Client: The target is the iron dependent repressor metal binding and dimerisation domain-containing protein from Caldivirga.

Target sequence: MVDLEDITVRELEYLRVINEEDSPISITSLSRKLGRSASSVYEEVNHLISKGLVCKGPEGVYLSSDGKMLLELVDNSHRIIETWLVGLGFSVDEACRLASKMETTMPIEVLRKLYEKIGKPRSCPHGKPITFSSTVINKA

Starting minibinder: MEELEFKELYTEEDFEIGKEKLRKFVREFGGEITEKELEEVLSQIKKNPENASRTFLGYLNVLYMQGRIKDKEKFYKYKERIEEIYRRR

In silico complex, binder last:
């Protein structure tokens, strides 16, 4: 079971870049996109593999099912926070920027209550879906 | 209510027609929206026109949160309608 509390900002950065591709990505391409050395990227990718978030195949690395689930949760957290912030008076672009700073720090219990409080939105101001389900994230 | 469609947003006239269309939609929910907010919504719609209804719904959620939607039942029905349309795609 994956949880927002187990991911760092650095780990999230890697998962997002890997997820931008519809197909596996090479270490070389990932190094270029992140602007980091191949050895640093290789080390972090192996760390993510050991956590079960990334898989290695013959054509490169890609997200595991747990990695995809975690990133979807982070994306929904972002979109819920973004909607809330626009409602507070921020422009959509500023709300997006601020939500990026908050998306991994919101405890699930708080995020659930916020989601309900703002009307259980099904989409964000950027036109992205919100697929948040309390039953999927219901942990003690 | 129907899914929103915007085929072209190139001229100033296109933008003004689009703003009036969105303003009319908001009024169907008993809501009000400012000129600045309309410009922001259309700007986001222009970036990805095939998601126009989803983008608009995102802004309707903001208005709802702010207490600016009088007909909440119609809003909930529209939300479910748009979600169903996109689910089938």
């Amino acid at each position: 079971m994956v949880d927002l509390e187990d991911i760092t900002v650095r780990e999230l950065e890697y998962l997002r870049v890997i997820n931008e591709e519809d197909s596996p990505i090479s270490i070389t391409s990932l190094s270029r996109k992140l602007g980091r050395s191949a050895s640093s990227v290789y080390e972090e990718v192996n760390h993510l593999i050991s956590k079960g978030l990334v898989c290695k195949g013959p054509e490169g690395v890609y997200l595991s099912s747990d990695g995809k689930m975690l990133l979807e949760l982070v994306d929904n957290s972002h979109r819920i926070i973004e909607t809330w912030l626009v409602g507070l008076g921020f422009s959509v672009d500023e709300a997006c920027r601020l939500a990026s700073k908050m998306e991994t720090t919101m405890p699930i219990e708080v995020l659930r209550k916020l989601y309900e409080k703002i009307g259980k939105p099904r989409s964000c101001p950027h036109g992205k879906p919100i697929t948040f389900s309390s039953t999927v994230i219901n942990k003690a | 209510m129907e899914e929103l469609e915007f085929k072209e947003l190139y001229t100033e006239e296109d933008f003004e027609i689009g703003k009036e269309k969105l303003r009319k939609f908001v009024r169907e929910f008993g809501g009000e929206i400012t000129e600045k907010e309309l410009e922001e919504v259309l700007s986001q719609i222009k970036k990805n026109p095939e998601n126009a209804s989803r983008t608009f719904l995102g802004y309707l959620n903001v208005l709802y949160m702010q207490g600016r939607i009088k007909d909440k039942e119609k809003f909930y029905k529209y939300k479910e309608r748009i979600e169903e349309i996109y689910r089938r795609r």

Consultant: Everything said here about structures and binding comes from computational prediction, not measurement.

Client: With the starting binder as the template, what do R54->Q and K79->H do?

Consultant: The mutant ranks worse. In the template, R54 on helix 3 lies against target S123, G127, K128 and P129, and its backbone hydrogen-bonds to S123. Binder K79, on helix 4, bonds to the backbone of target G119 and K120. Both replacements are shorter and usually uncharged, but the mutant cannot be placed reliably, so its contacts are unknown.

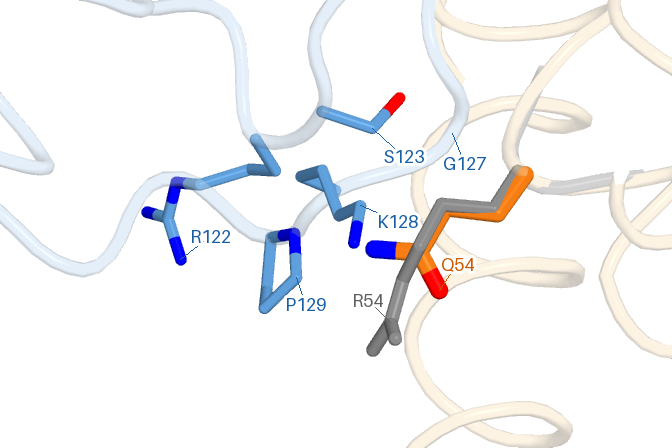
Binder R54->Q is shown near target S123, G127, K128 and P129, with the old side chain gray, the new one orange and target residues blue. The close-ups each come from a single predicted structure, whose polar contacts are dashed; the text follows the consensus of the predictions, so the two can differ.

Client: What about R54->L with T55->V?

Consultant: Predicted affinity is far lower. Binder T55 only grazes the target loop from C124 to G127, next to where R54 rests. The mutations make both helix 3 positions hydrophobic, and no dependable complex emerges. Losing arginine's reach may matter, though the two effects cannot be separated.

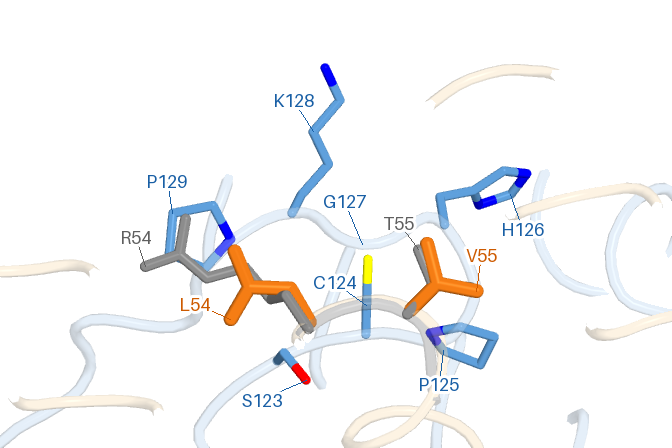
Binder R54->L and T55->V appear beside target S123 through P129.

Client: And K47->E with N61->R?

Consultant: That pair is far inferior by the score. Binder K47, on helix 2, sits at the edge of contact with target D93, where glutamate could be repelled. Binder N61, on helix 3, touches target P121 and hydrogen-bonds to the backbone of S123, in a space that may be too tight for arginine. Both ideas are inferences, since the mutant's placement is uncertain.

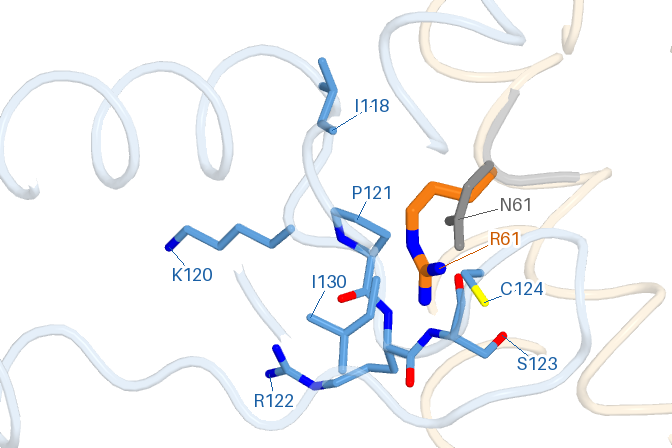
Binder N61->R is laid onto the template's pose near target P121, R122 and S123.

Client: How does T55->I with K79->A fare?

Consultant: It ranks far better and becomes the template. Where threonine only skims the target loop, isoleucine settles against G127. Glycine has no side chain, so a larger nonpolar group can plausibly lie close to its backbone. Binder A79 gives up lysine's hydrogen bonds to target G119 and K120 and scarcely reaches R122, while binder Y64 gains contact with target I118. Those bonds appear dispensable, but neither mutation can take sole credit.

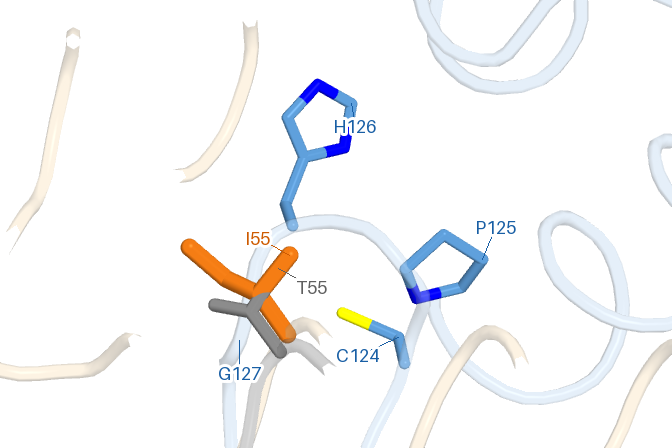
Binder T55->I is shown against target C124, P125, H126 and G127.

Client: From there, what happens with Q44->N and I55->F?

Consultant: Predicted affinity is much lower. The template's Q44, on helix 2, rests on target V92, and its I55 on target G127. Asparagine shortens the first side chain, while phenylalanine brings a rigid ring that may crowd the loop. There is no trustworthy arrangement of the mutant to confirm either effect.

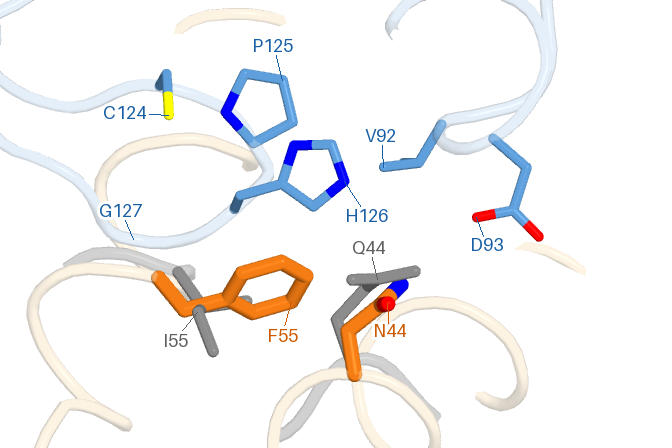
Binder I55->F and Q44->N appear with target V92, D93 and C124 through G127.

Client: Suppose those positions take Q44->Y and I55->V instead?

Consultant: This mutant is inferior by the score. Binder Y44 keeps the contact with target V92, reaches H126 and hydrogen-bonds to D93, and binder V55 still meets target G127. However, the template's salt bridge from K47 to target D93 disappears, as does the contact of binder Y64 with target I118. Tyrosine may be competing with lysine for the same acidic group.

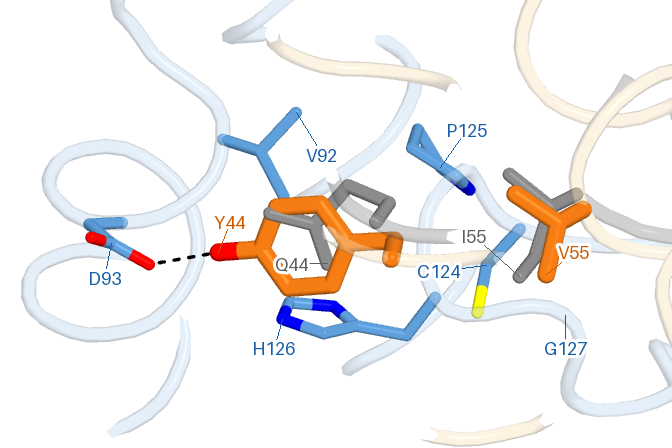
Binder Q44->Y and I55->V are drawn near target V92, D93, H126 and G127.

Client: What comes of Q44->I with K47->S?

Consultant: It ranks worse than the template. Isoleucine touches target V92 as glutamine does, but the short, neutral serine cannot replace lysine's salt bridge to target D93. Binder Y59 also shifts, leaving target V92 and P125 for V86. Either the missing charge pair or that rearrangement could account for the drop.

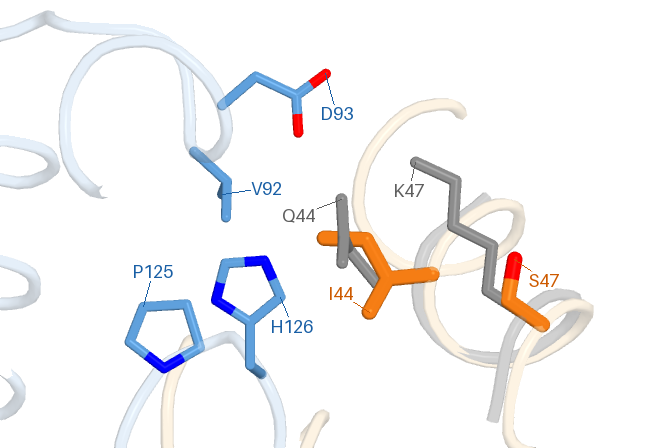
Binder Q44->I and K47->S are shown with target V92, D93, P125 and H126.

Client: How about R54->V and Q66->T?

Consultant: The mutant ranks far worse. In the template these residues hold opposite ends of helix 3 to the target, R54 at the S123 loop and Q66 through a hydrogen bond to the backbone of G87. Valine and threonine are shorter and branch near the backbone, which helices tend to disfavor. That may contribute, but the new binding geometry is unresolved.

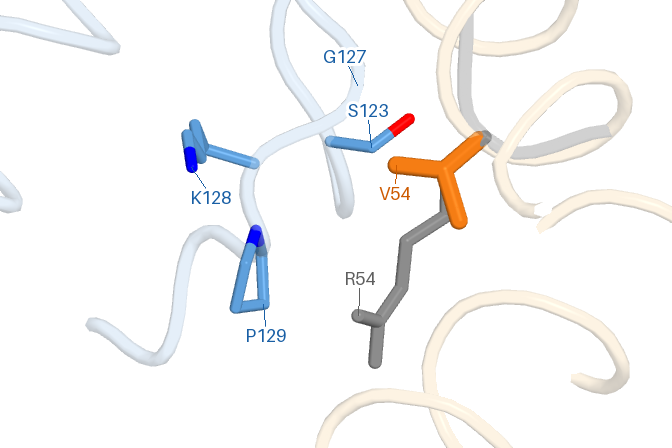
Binder R54->V is overlaid on the template's pose beside target S123, G127, K128 and P129.

Client: What is the effect of K47->R with M65->S?

Consultant: Predicted affinity is about unchanged, and the template stays. Arginine preserves the positive charge and the salt bridge to target D93. On helix 3, binder M65 covers target W84, G87 and I118, whereas serine retains only I118. The contacts do not explain why shedding that much packing carries no net cost.

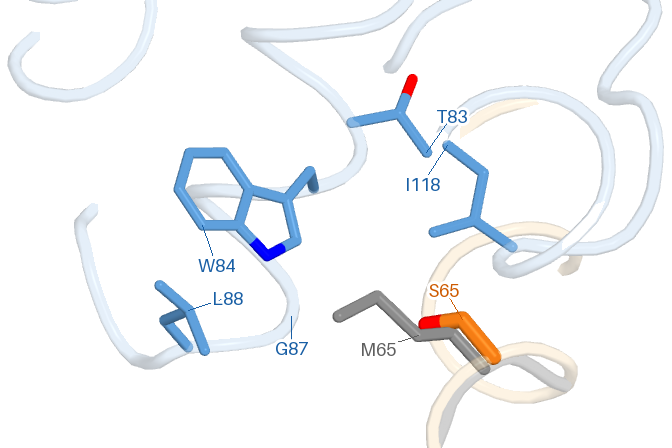
Binder M65->S appears among target T83, W84, G87, L88 and I118.

Client: And I55->H together with N61->K?

Consultant: By the score, it is greatly inferior. Histidine puts a polar ring where isoleucine meets target G127. Lysine replaces the compact amide that bonds to the backbone of target S123 with a long, charged chain. Either could upset the fit along this loop, although the prediction gives no reliable view of the new contacts.

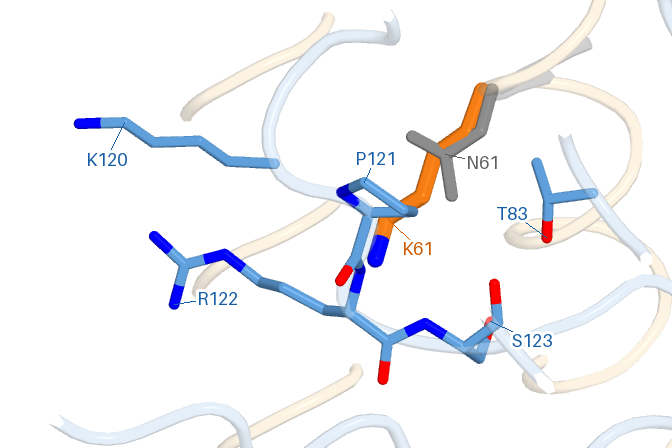
Binder N61->K is superimposed on the template's pose near target K120 through S123.

Client: Where does E40->D with K47->M land?

Consultant: Its predicted affinity is far lower. The template's E40 lies against target S91 and V92 and hydrogen-bonds to the V92 backbone. The shorter aspartate makes no lasting contact, and uncharged methionine loses the salt bridge to target D93. Binder Q44 also leaves target V92, suggesting that helix 2 as a whole loses its hold.

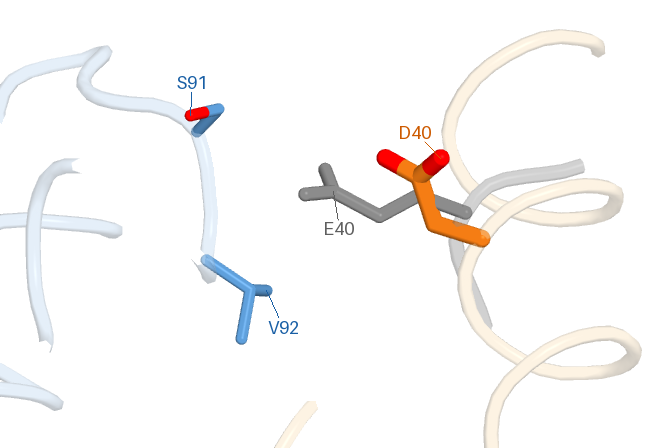
Binder E40->D is shown next to target S91 and V92.

Client: What if E40->K is paired with N61->R?

Consultant: That mutant ranks much worse. Lysine cannot accept the hydrogen bond that glutamate makes with the backbone of target V92, and arginine is far bulkier than the asparagine beside target P121. No convincing complex is predicted. Long, positive side chains at binder position 61 keep appearing in poor mutants, though always alongside another mutation.

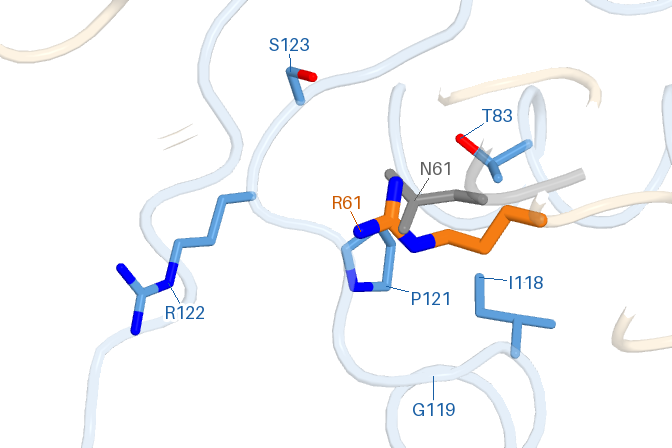
Binder N61->R is drawn with target I118, G119, P121, R122 and S123.

Client: How do Q44->K and M65->F compare with the template?

Consultant: Together they are far inferior by the score. Binder K44 stays on target V92 and forms a salt bridge with D93, while binder K47 loses its own. Phenylalanine keeps methionine's contacts with target W84, G87 and I118 and adds L88. The ring may fit awkwardly, or the neighboring lysines may compete, but the contacts alone do not explain so large a drop.

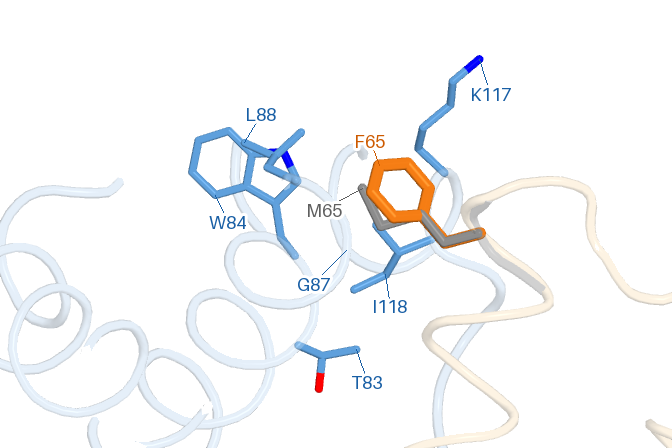
Binder M65->F appears near target W84, G87, L88 and I118.

Client: What about L57->V with Y59->W?

Consultant: Predicted affinity is higher, and this mutant becomes the template. On helix 3, tyrosine touches target V92 and P125; tryptophan holds both and extends to V86. Its broader ring plausibly suits this nonpolar patch. Binder position 57 stays peripheral, with leucine brushing target R122 and S123 and valine only S123. Binder N61 also gains a hydrogen bond to the backbone of target I118. The contacts point toward tryptophan, but its contribution is not isolated.

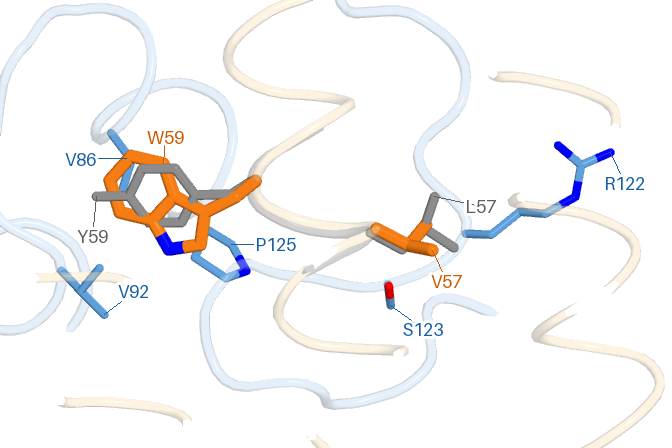
Binder Y59->W and L57->V are shown with target V86, V92, R122, S123 and P125.

Client: On that template, what do N51->Y and Y64->H give?

Consultant: The result ranks worse. Binder N51, in a loop, hardly reaches target G127, and tyrosine there only skims G127 and K128. On helix 3, Y64 leans on target G119, while the smaller histidine finds no steady partner. Binder E83 gains a salt bridge to target R122, but binder Q44 loses target V92. The lost packing seems to outweigh the added charge pair.

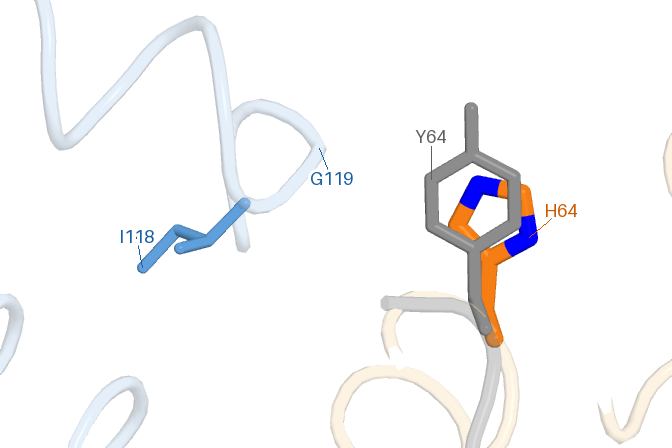
Binder Y64->H is drawn beside target I118 and G119.

Client: And E40->T with I55->V?

Consultant: It ranks about level, so neither mutation is carried forward. Threonine loses glutamate's hydrogen bond and only grazes target V92, which binder Q44 also leaves. Valine keeps target G127 but not H126, which isoleucine touches in this template. Meanwhile, binder N48 and W59 gain hydrogen bonds to the backbones of target H126 and P125, respectively, possibly offsetting the losses.

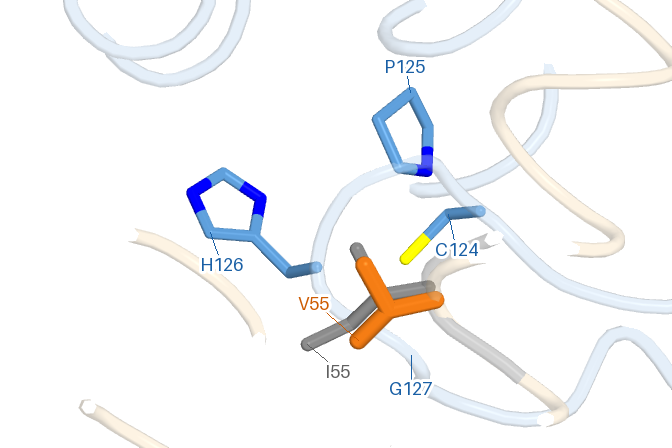
Binder I55->V appears alongside target C124 through G127.

Client: What happens with M65->Q and Q66->E?

Consultant: Predicted affinity is far lower. Glutamine brings a polar amide to methionine's place against target W84, G87 and I118. Glutamate, unlike binder Q66, has no side-chain hydrogen to donate, so it probably cannot keep the bond to the backbone of target G87. This remains an inference, because the mutant has no well-defined position on the target.

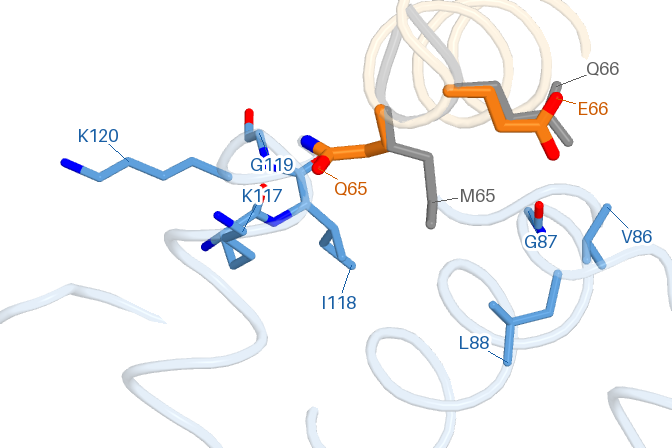
Binder M65->Q and Q66->E are laid onto the template's pose near target V86, G87, L88 and I118.

Client: Which design is best overall?

Consultant: The template carrying T55->I, L57->V, Y59->W and K79->A. It ranks far better than the start, and its interface is predicted with confidence.

Its sequence is: MEELEFKELYTEEDFEIGKEKLRKFVREFGGEITEKELEEVLSQIKKNPENASRIFVGWLNVLYMQGRIKDKEKFYKYAERIEEIYRRR

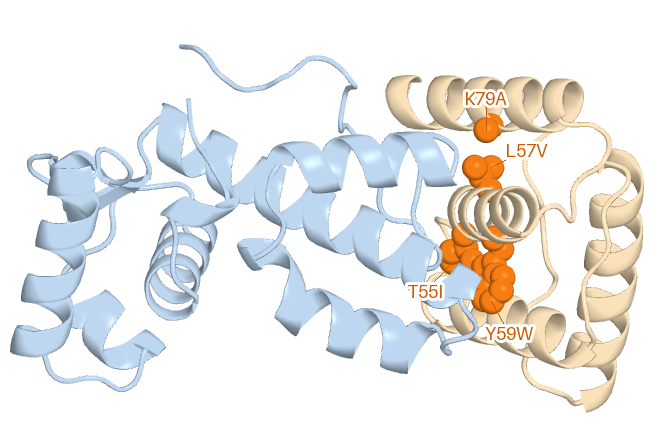
The whole final complex is shown with the target pale blue, the binder pale orange and side chains that differ from the start as orange spheres.

Client: So what does this target want from a binder?

Consultant: The predictions favor a helix 3 that combines nonpolar packing with hydrogen bonds to the target's backbone. For packing, that means a branched aliphatic residue such as I55 against target H126 and G127, a broad aromatic W59 across target V86, V92 and P125, and V62 on target V86. Binder Y64 covers target G119, and M65 meets target W84 and I118, although serine at 65 is tolerated alongside K47->R.

Among polar residues, they favor the long R54 along target S123, G127 and P129, the compact amide N61 beside target P121, and Q66 bonding to target G87. On helix 2, E40 and Q44 meet target V92, with threonine at 40 tolerated alongside I55->V. A positive residue at binder position 47 also seems preferable near target D93, although that salt bridge is not a steady part of the final interface. On helix 4, E83 rests against target R122, and position 79 can be small.

The predictions disfavor mutants with shorter side chains at binder position 54, rings at 55, long positive residues at 61, a neutral or acidic residue at 47, or replacements for Q44, Y64 or Q66. Every mutation comes paired with another, so each of these preferences is an inference from combined effects.